# Recognition of a VapC family toxin by a minibinder

The target is a VapC family toxin of a type II toxin-antitoxin system, from an Acidimicrobiaceae bacterium: MKFVDTSWWVAWALPDDARHNDALAMSARLGDGERLLTTSLVVGETWTFLRYRDGHRTAVGFLDEVEDFGSVGKLTVHAVTTEEQPRVWRWLRRHNERPYSSVDATSFEVMRARRLREALTFVLRV

The starting design is a 63-residue minibinder: MIDDDDSLSPDDLALAFALAGDFAKNNKDSDYALVRVDFDDDYVYVTIYDPDDNVLRRMRVKK

Computed backbone of the complex, before any changes:
Amino acid sequence: MKFVDTSWWVAWALPDDARHNDALAMSARLGDGERLLTTSLVVGETWTFLRYRDGHRTAVGFLDEVEDFGSVGKLTVHAVTTEEQPRVWRWLRRHNERPYSSVDATSFEVMRARRLREALTFVLRV
Amino acid sequence: MIDDDDSLSPDDLALAFALAGDFAKNNKDSDYALVRVDFDDDYVYVTIYDPDDNVLRRMRVKK
């Protein structure tokens, strides 16, 4: 199971993104047994970026694809819970070495809790 | 080499992704798409793959 962040989703959803073809090729190489995990915050961040960068049609198309992946069991969208929030906020309060977003901090906590060690990301863009 | 008793923490994940970000910043012509994080008692290990699953870089940082 691999975590998927905003930068990868954006590349995958935008035909004009320089890395769009790479994201498509990576998704095509995922085996039928490979599952993806993302968070509700990542989905929200991706929606906002697509809505402002390209438009409503592209942003809706992204949601449709997320739902399609979920319906066939290839993707889990983890809903961030009230039990997780205090750990994430405590982490954010302790960490000033870099300008971490709340989305990043939540992603790190979800990866820890799920023991995930692999992420699909084009880190530079996010 | 992977030790789940000392578990991969949010601190270790943040450090791993910071290393990946620094690599990507210094290698702007390299597209990478997969970051794998491993650890032992002393180190966090980061492996960066290109979109074709070739290893671009292996790095480590002391915990």

The binder's first helix lies against target Trp91, Tyr100, Phe108 and Met111, with polar contacts to His95 and Arg98. Its first strand pairs, backbone to backbone, with target Arg117, Ala119 and Thr121, and a later loop approaches target Met26 and Arg29.

All structures and outcomes described here are computed by a structural model and have not been verified by measurement. Each candidate is compared with its parent, the best design up to that point.

## Candidate 1: F17M and K25H

The binder is changed by F17M and K25H, and predicted binding weakens. Binder Phe17, in the first helix, rests against target Phe108, Met111 and Ala119. Methionine keeps Phe108 and reaches Thr121 but loses the other two, suggesting that a flexible chain fills this space less well than a ring. Neither residue at binder position 25 makes a lasting contact. The parent stays.

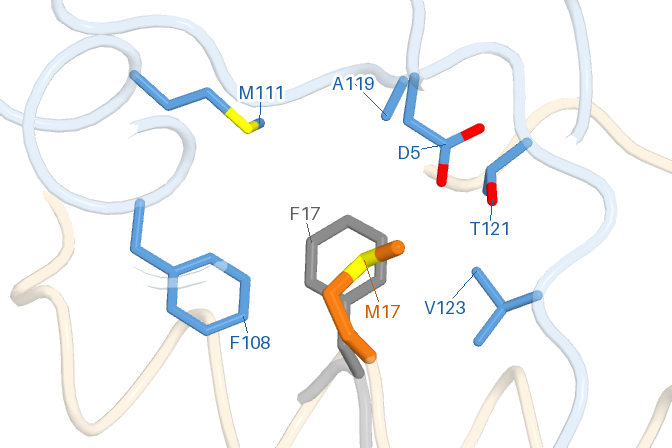
F17M near target Phe108, Met111, Ala119 and Thr121, with the old side chain gray, the new one orange and target residues blue. The close-ups each come from a single predicted structure, whose polar contacts are dashed; a bond that most other predictions lack is treated as absent in the text.

## Candidate 2: L8M and L13F

According to the model, L8M with L13F leaves binding essentially unaffected. Binder loop position 8 only grazes the target with either side chain. In the helix, Phe13 keeps leucine's contacts with target Phe108, Met111 and Arg112 and adds Leu116. There seems to be room for a larger hydrophobic group, but neither substitution is kept.

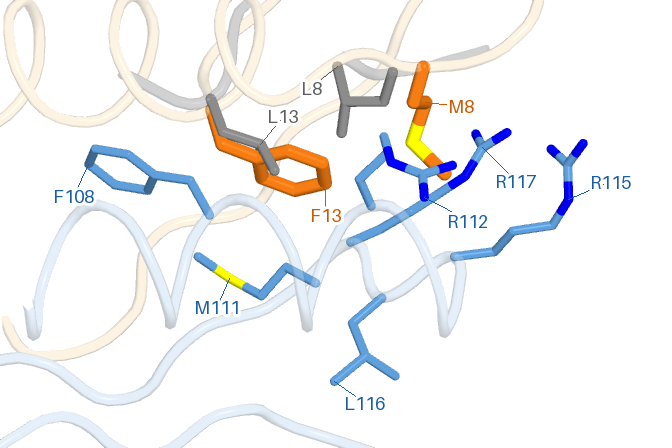
L13F and L8M beside target Phe108, Met111, Arg112 and Leu116.

## Candidate 3: D11S and A18W

For D11S with A18W, the prediction is little change in affinity. Binder Ser11 hydrogen-bonds to target Trp91 and His95 just as aspartate does, so the charge appears dispensable. Binder Trp18, for all its bulk, meets only the target Arg98 that alanine already touches. The parent is retained.

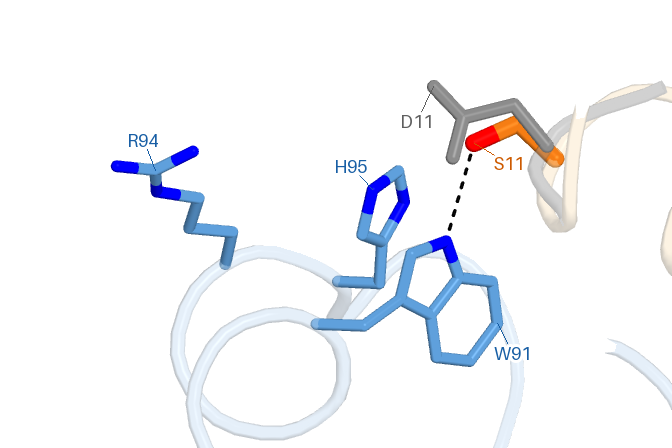
D11S with target Trp91, Arg94 and His95.

## Candidate 4: A14L and A18P

A14L with A18P is likely to be severely detrimental to binding. The model finds no reliable placement for this binder, so explanations rest on the parent. There, binder Ala14 sits among target Trp91, Tyr100 and Phe108, which leucine may crowd. Proline at 18 removes a backbone hydrogen-bond donor within the helix and could distort it. Both are discarded.

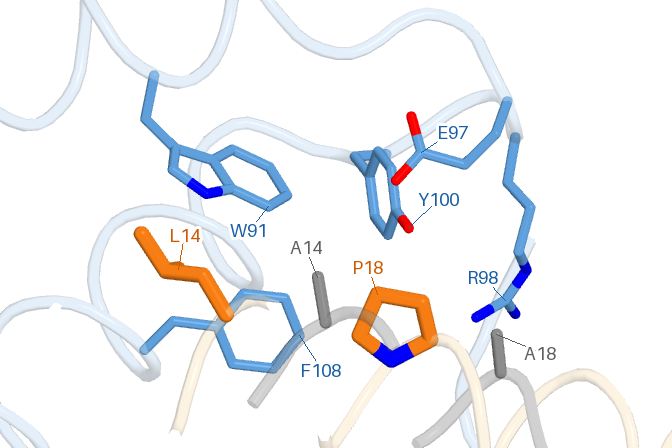
The sites of A14L and A18P near target Trp91, Arg98, Tyr100 and Phe108.

## Candidate 5: A14V and D52M

Introducing A14V and D52M impairs predicted binding. Binder Val14 meets the same three target aromatics as alanine, but its branched side chain may fit poorly and is less suited to a helix. In the binder loop, Met52 gives up aspartate's salt bridge to target Arg29, and binder Val35 also loses touch with target Thr121. Either substitution could be responsible, and the parent stays.

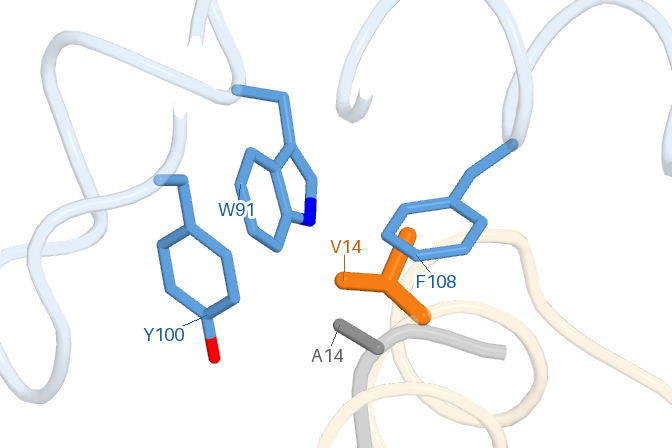
A14V among target Trp91, Tyr100 and Phe108.

## Candidate 6: G21E and K28P

The model indicates that G21E with K28P increases binding. Binder Gly21 scarcely reaches target Val123, whereas glutamate lies against it and forms a salt bridge with target Arg98. Replacing glycine may also steady the helix. Binder Pro28, like the lysine, has no persistent contact, though it could stiffen its loop. The charge pair is the likelier explanation, and this candidate becomes the parent.

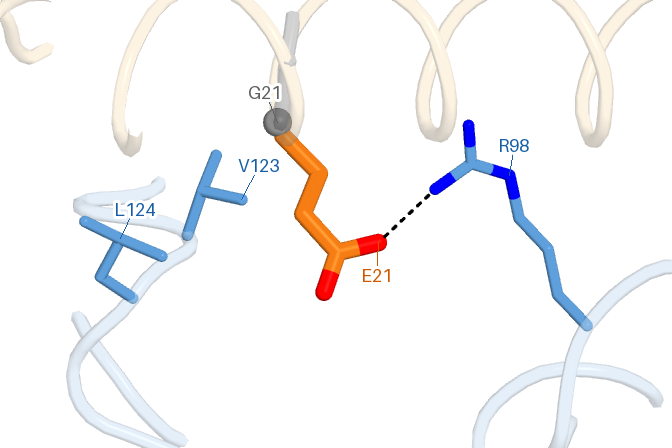
G21E with target Arg98, Val123 and Leu124.

## Candidate 7: L13Q and F17D

With L13Q and F17D, the predicted outcome is a large loss of affinity. Binder Gln13 loses target Arg112, and Asp17 loses target Met111 and Ala119. Asp17 pairs with target Arg98, but binder Asp22 ceases to do so. Placing two polar groups against a hydrophobic surface probably costs more than the rearranged salt bridges return. Neither is kept.

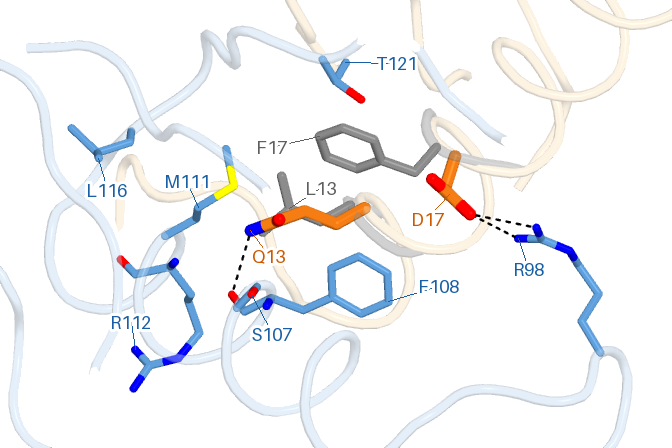
F17D and L13Q near target Arg98, Phe108, Met111 and Arg112.

## Candidate 8: S9Y, D11N and F17M

Relative to the parent, S9Y, D11N and F17M together are expected to harm binding greatly. Binder Tyr9 settles on target Arg112 and hydrogen-bonds to the Leu116 backbone, while binder Leu13 loses Arg112. Binder Asn11 preserves both of aspartate's hydrogen bonds. Met17 retains only target Phe108, echoing candidate 1, although its share of the loss is not isolated. The parent stands.

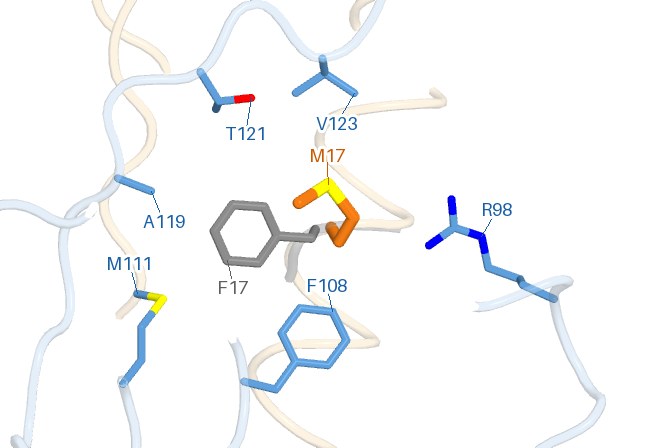
F17M beside target Phe108, Met111 and Ala119.

## Candidate 9: P10A and P51S

The binder receives P10A and P51S, and predicted binding is enhanced. At the start of the helix, binder Ala10 keeps target Trp91 but lets go of Arg112. Binder Ser51 preserves proline's contacts with target Asp22, Met26 and Arg29, and adds a hydrogen bond to Asp22. A hydroxyl suits that acidic neighbour and may account for the gain. Both substitutions pass into the new parent.

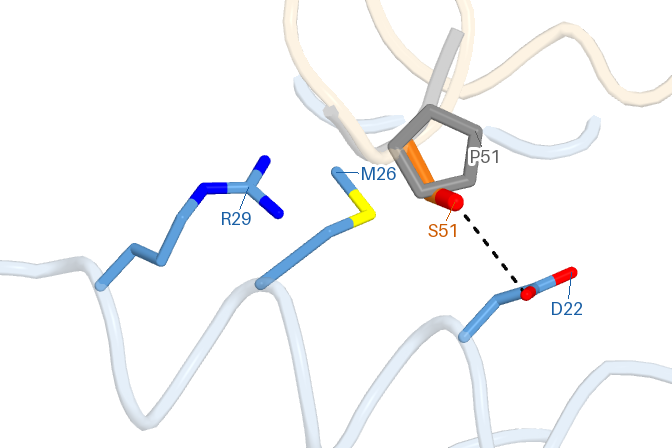
P51S with target Asp22, Met26 and Arg29.

## Candidate 10: L8P and A33T

In the model, L8P with A33T leaves binding about where it was. Binder Pro8 rests on target Arg117, which leucine only brushes. In the first strand, Thr33 keeps alanine's contacts and adds a hydrogen bond to target Trp8. Losses elsewhere, including binder Ser51's contact with target Met26, may offset these additions. The parent is unchanged.

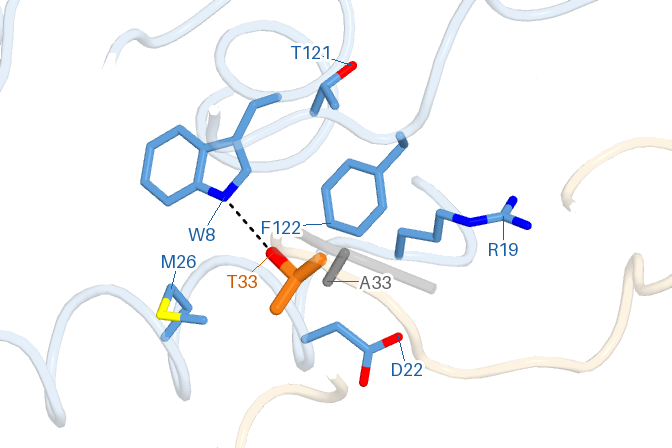
A33T near target Trp8, Met26, Thr121 and Phe122.

## Candidate 11: Y32F, A33N and V35I

For Y32F, A33N and V35I, the computed outcome is a gain of affinity. Binder Asn33 both hydrogen-bonds to and lies against target Trp8, while keeping Met26 and Phe122. Binder Phe32 stays on target Val123 but gives up tyrosine's contacts with Arg19 and Phe122. Ile35 preserves the strand pairing. Binder Phe17 now also reaches target Thr121, and Leu34 reaches Met26, so closer overall packing is a plausible cause. All three are carried forward.

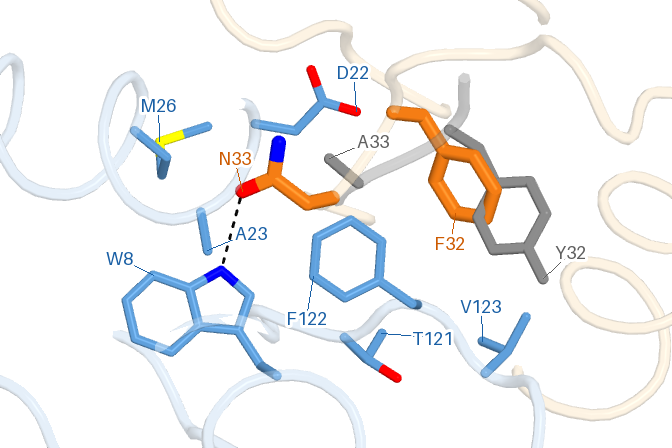
A33N and Y32F beside target Trp8, Met26, Phe122 and Val123.

## Candidate 12: N33T and D53G

N33T with D53G is probably neutral for binding. Binder Thr33 keeps the hydrogen bond to target Trp8, though it no longer packs against the ring. Binder Gly53 forfeits a salt bridge to target Arg29, and Ser51 loses its backbone hydrogen bond to the same residue. These loop interactions appear to contribute little. The parent stays.

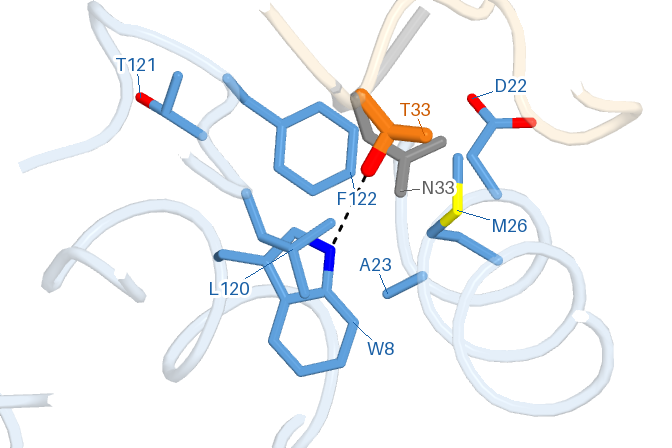
N33T with target Trp8, Met26 and Phe122.

## Candidate 13: A10W and F39Y

A10W and F39Y together bring a severe impairment of predicted binding. Binder Trp10 extends beyond alanine's partners, target Trp91 and Phe108, to Arg87, Val88, Ala105 and Glu109. Binder Tyr39 adds a hydrogen bond to target Arg117. These added contacts do not explain the loss, though the indole may be too bulky to sit there without strain. Both are discarded.

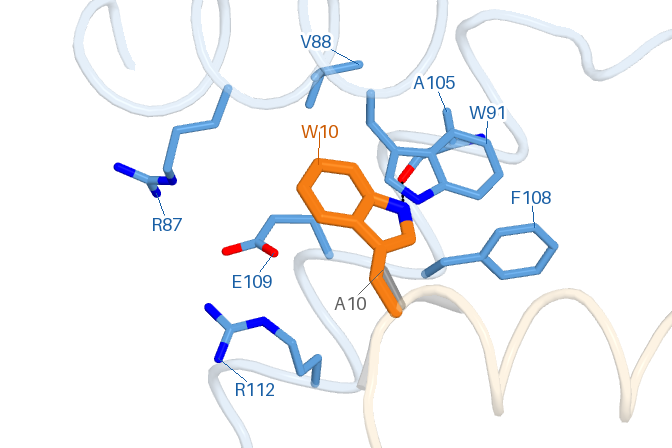
A10W among target Arg87, Val88, Trp91, Ala105, Phe108 and Glu109.

## Candidate 14: L8P, N33T and Y43F

The model finds binding largely unaffected by L8P, N33T and Y43F. Binder Pro8 again meets target Arg117, and Thr33 again holds the hydrogen bond to target Trp8. Position 43, on the binder's second strand, makes no sustained contact either way. New contacts from binder Asp6 and Ser7 bring no evident benefit, and the parent is retained.

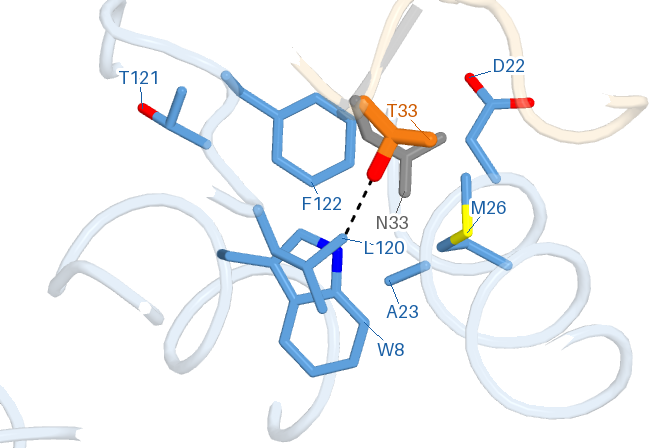
N33T near target Trp8, Thr121 and Phe122.

## Candidate 15: F17Y and F32W

For F17Y with F32W, a loss of affinity is predicted. Binder Tyr17 keeps target Phe108 and Thr121 but loses Met111 and Ala119, as methionine does. The hydroxyl may prevent the ring from seating in this nonpolar space. Binder Trp32 trades target Val123 for Phe122, which could also contribute. The parent stands.

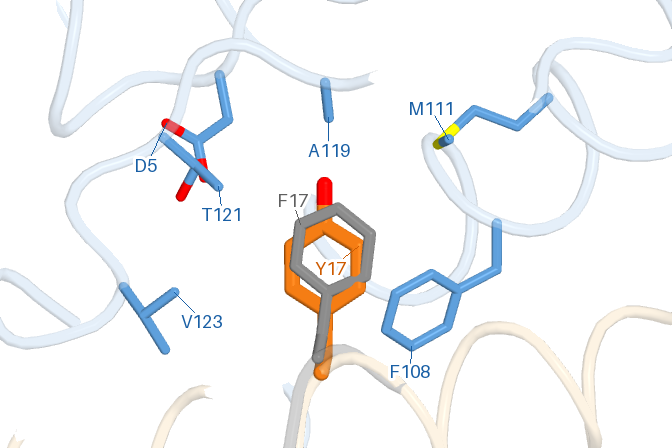
F17Y beside target Phe108, Met111, Ala119 and Thr121.

## Candidate 16: S7P, N33T and D52Q

S7P, N33T and D52Q are likely to be neutral relative to the parent. Binder positions 7 and 52 only skim the target before and after substitution, and Asp52 has no salt bridge to lose in this parent. Thr33 once more keeps the hydrogen bond to target Trp8, suggesting that it can stand in for asparagine. None is adopted.

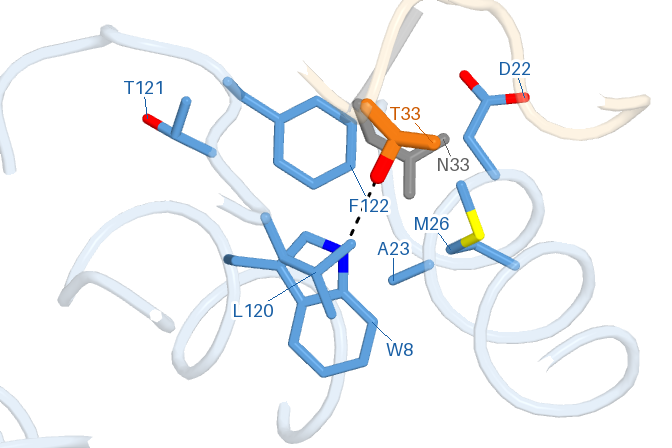
N33T alongside target Trp8, Met26 and Thr121.

## Candidate 17: L8A, A14I and F17I

The binder is changed by L8A, A14I and F17I, and predicted binding falls sharply. No dependable bound arrangement emerges. Binder position 8 has tolerated other residues, so suspicion falls on the helix. There, Ile14 may crowd the target's aromatic cluster, while Ile17 lacks the flat ring that spans target Phe108, Met111, Ala119 and Thr121. The parent stays.

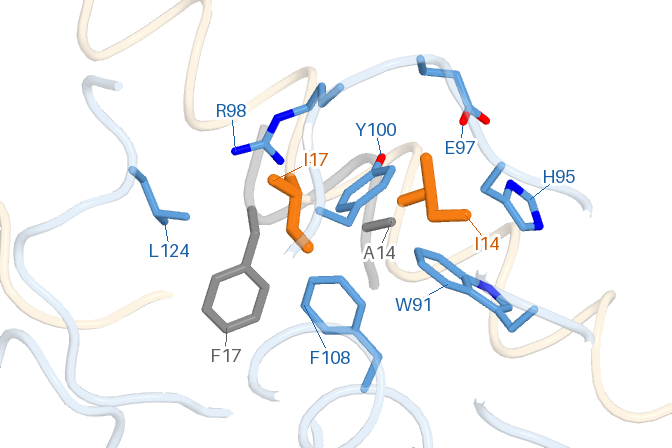
The sites of F17I and A14I near target Trp91, Tyr100 and Phe108.

## The resulting design

The best design is candidate 11, which carries P10A, G21E, K28P, Y32F, A33N, V35I and P51S. It is predicted to bind far better than the starting design, and its interface is modelled with confidence.

Its sequence is: MIDDDDSLSADDLALAFALAEDFAKNNPDSDFNLIRVDFDDDYVYVTIYDSDDNVLRRMRVKK

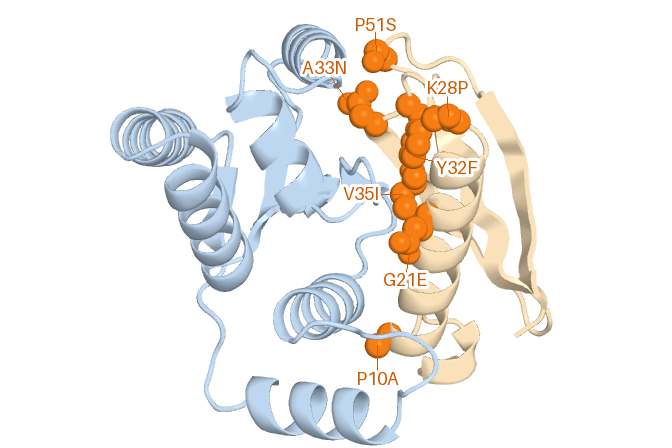
The final complex, with the target pale blue, the binder pale orange and side chains that differ from the start as orange spheres.

## What the target asks of a binder

The predictions favor a helix fitted closely to the target's hydrophobic surface around Trp91, Tyr100, Phe108 and Met111. On the binder, this means alanine at 10 and 14, leucine or phenylalanine at 13, and phenylalanine at 17. Every candidate that enlarges position 14 or replaces Phe17 fares worse, although each also carries other substitutions.

Around that core, the predictions favor a hydrogen-bonding residue at binder position 11 for target Trp91 and His95, glutamate at 21 for target Arg98, and serine at 51 for target Asp22. Binder positions 33, 35 and 37 maintain the strand pairing, with asparagine or threonine at 33 facing target Trp8 and a branched hydrophobic residue at 35. Phenylalanine at 32 covers target Val123.

The changes to avoid, on these predictions, are added bulk at binder positions 10 and 14, polar groups at 13 and 17, and proline in the middle of the helix. Extra contacts from the binder's N-terminal loop show no predicted benefit.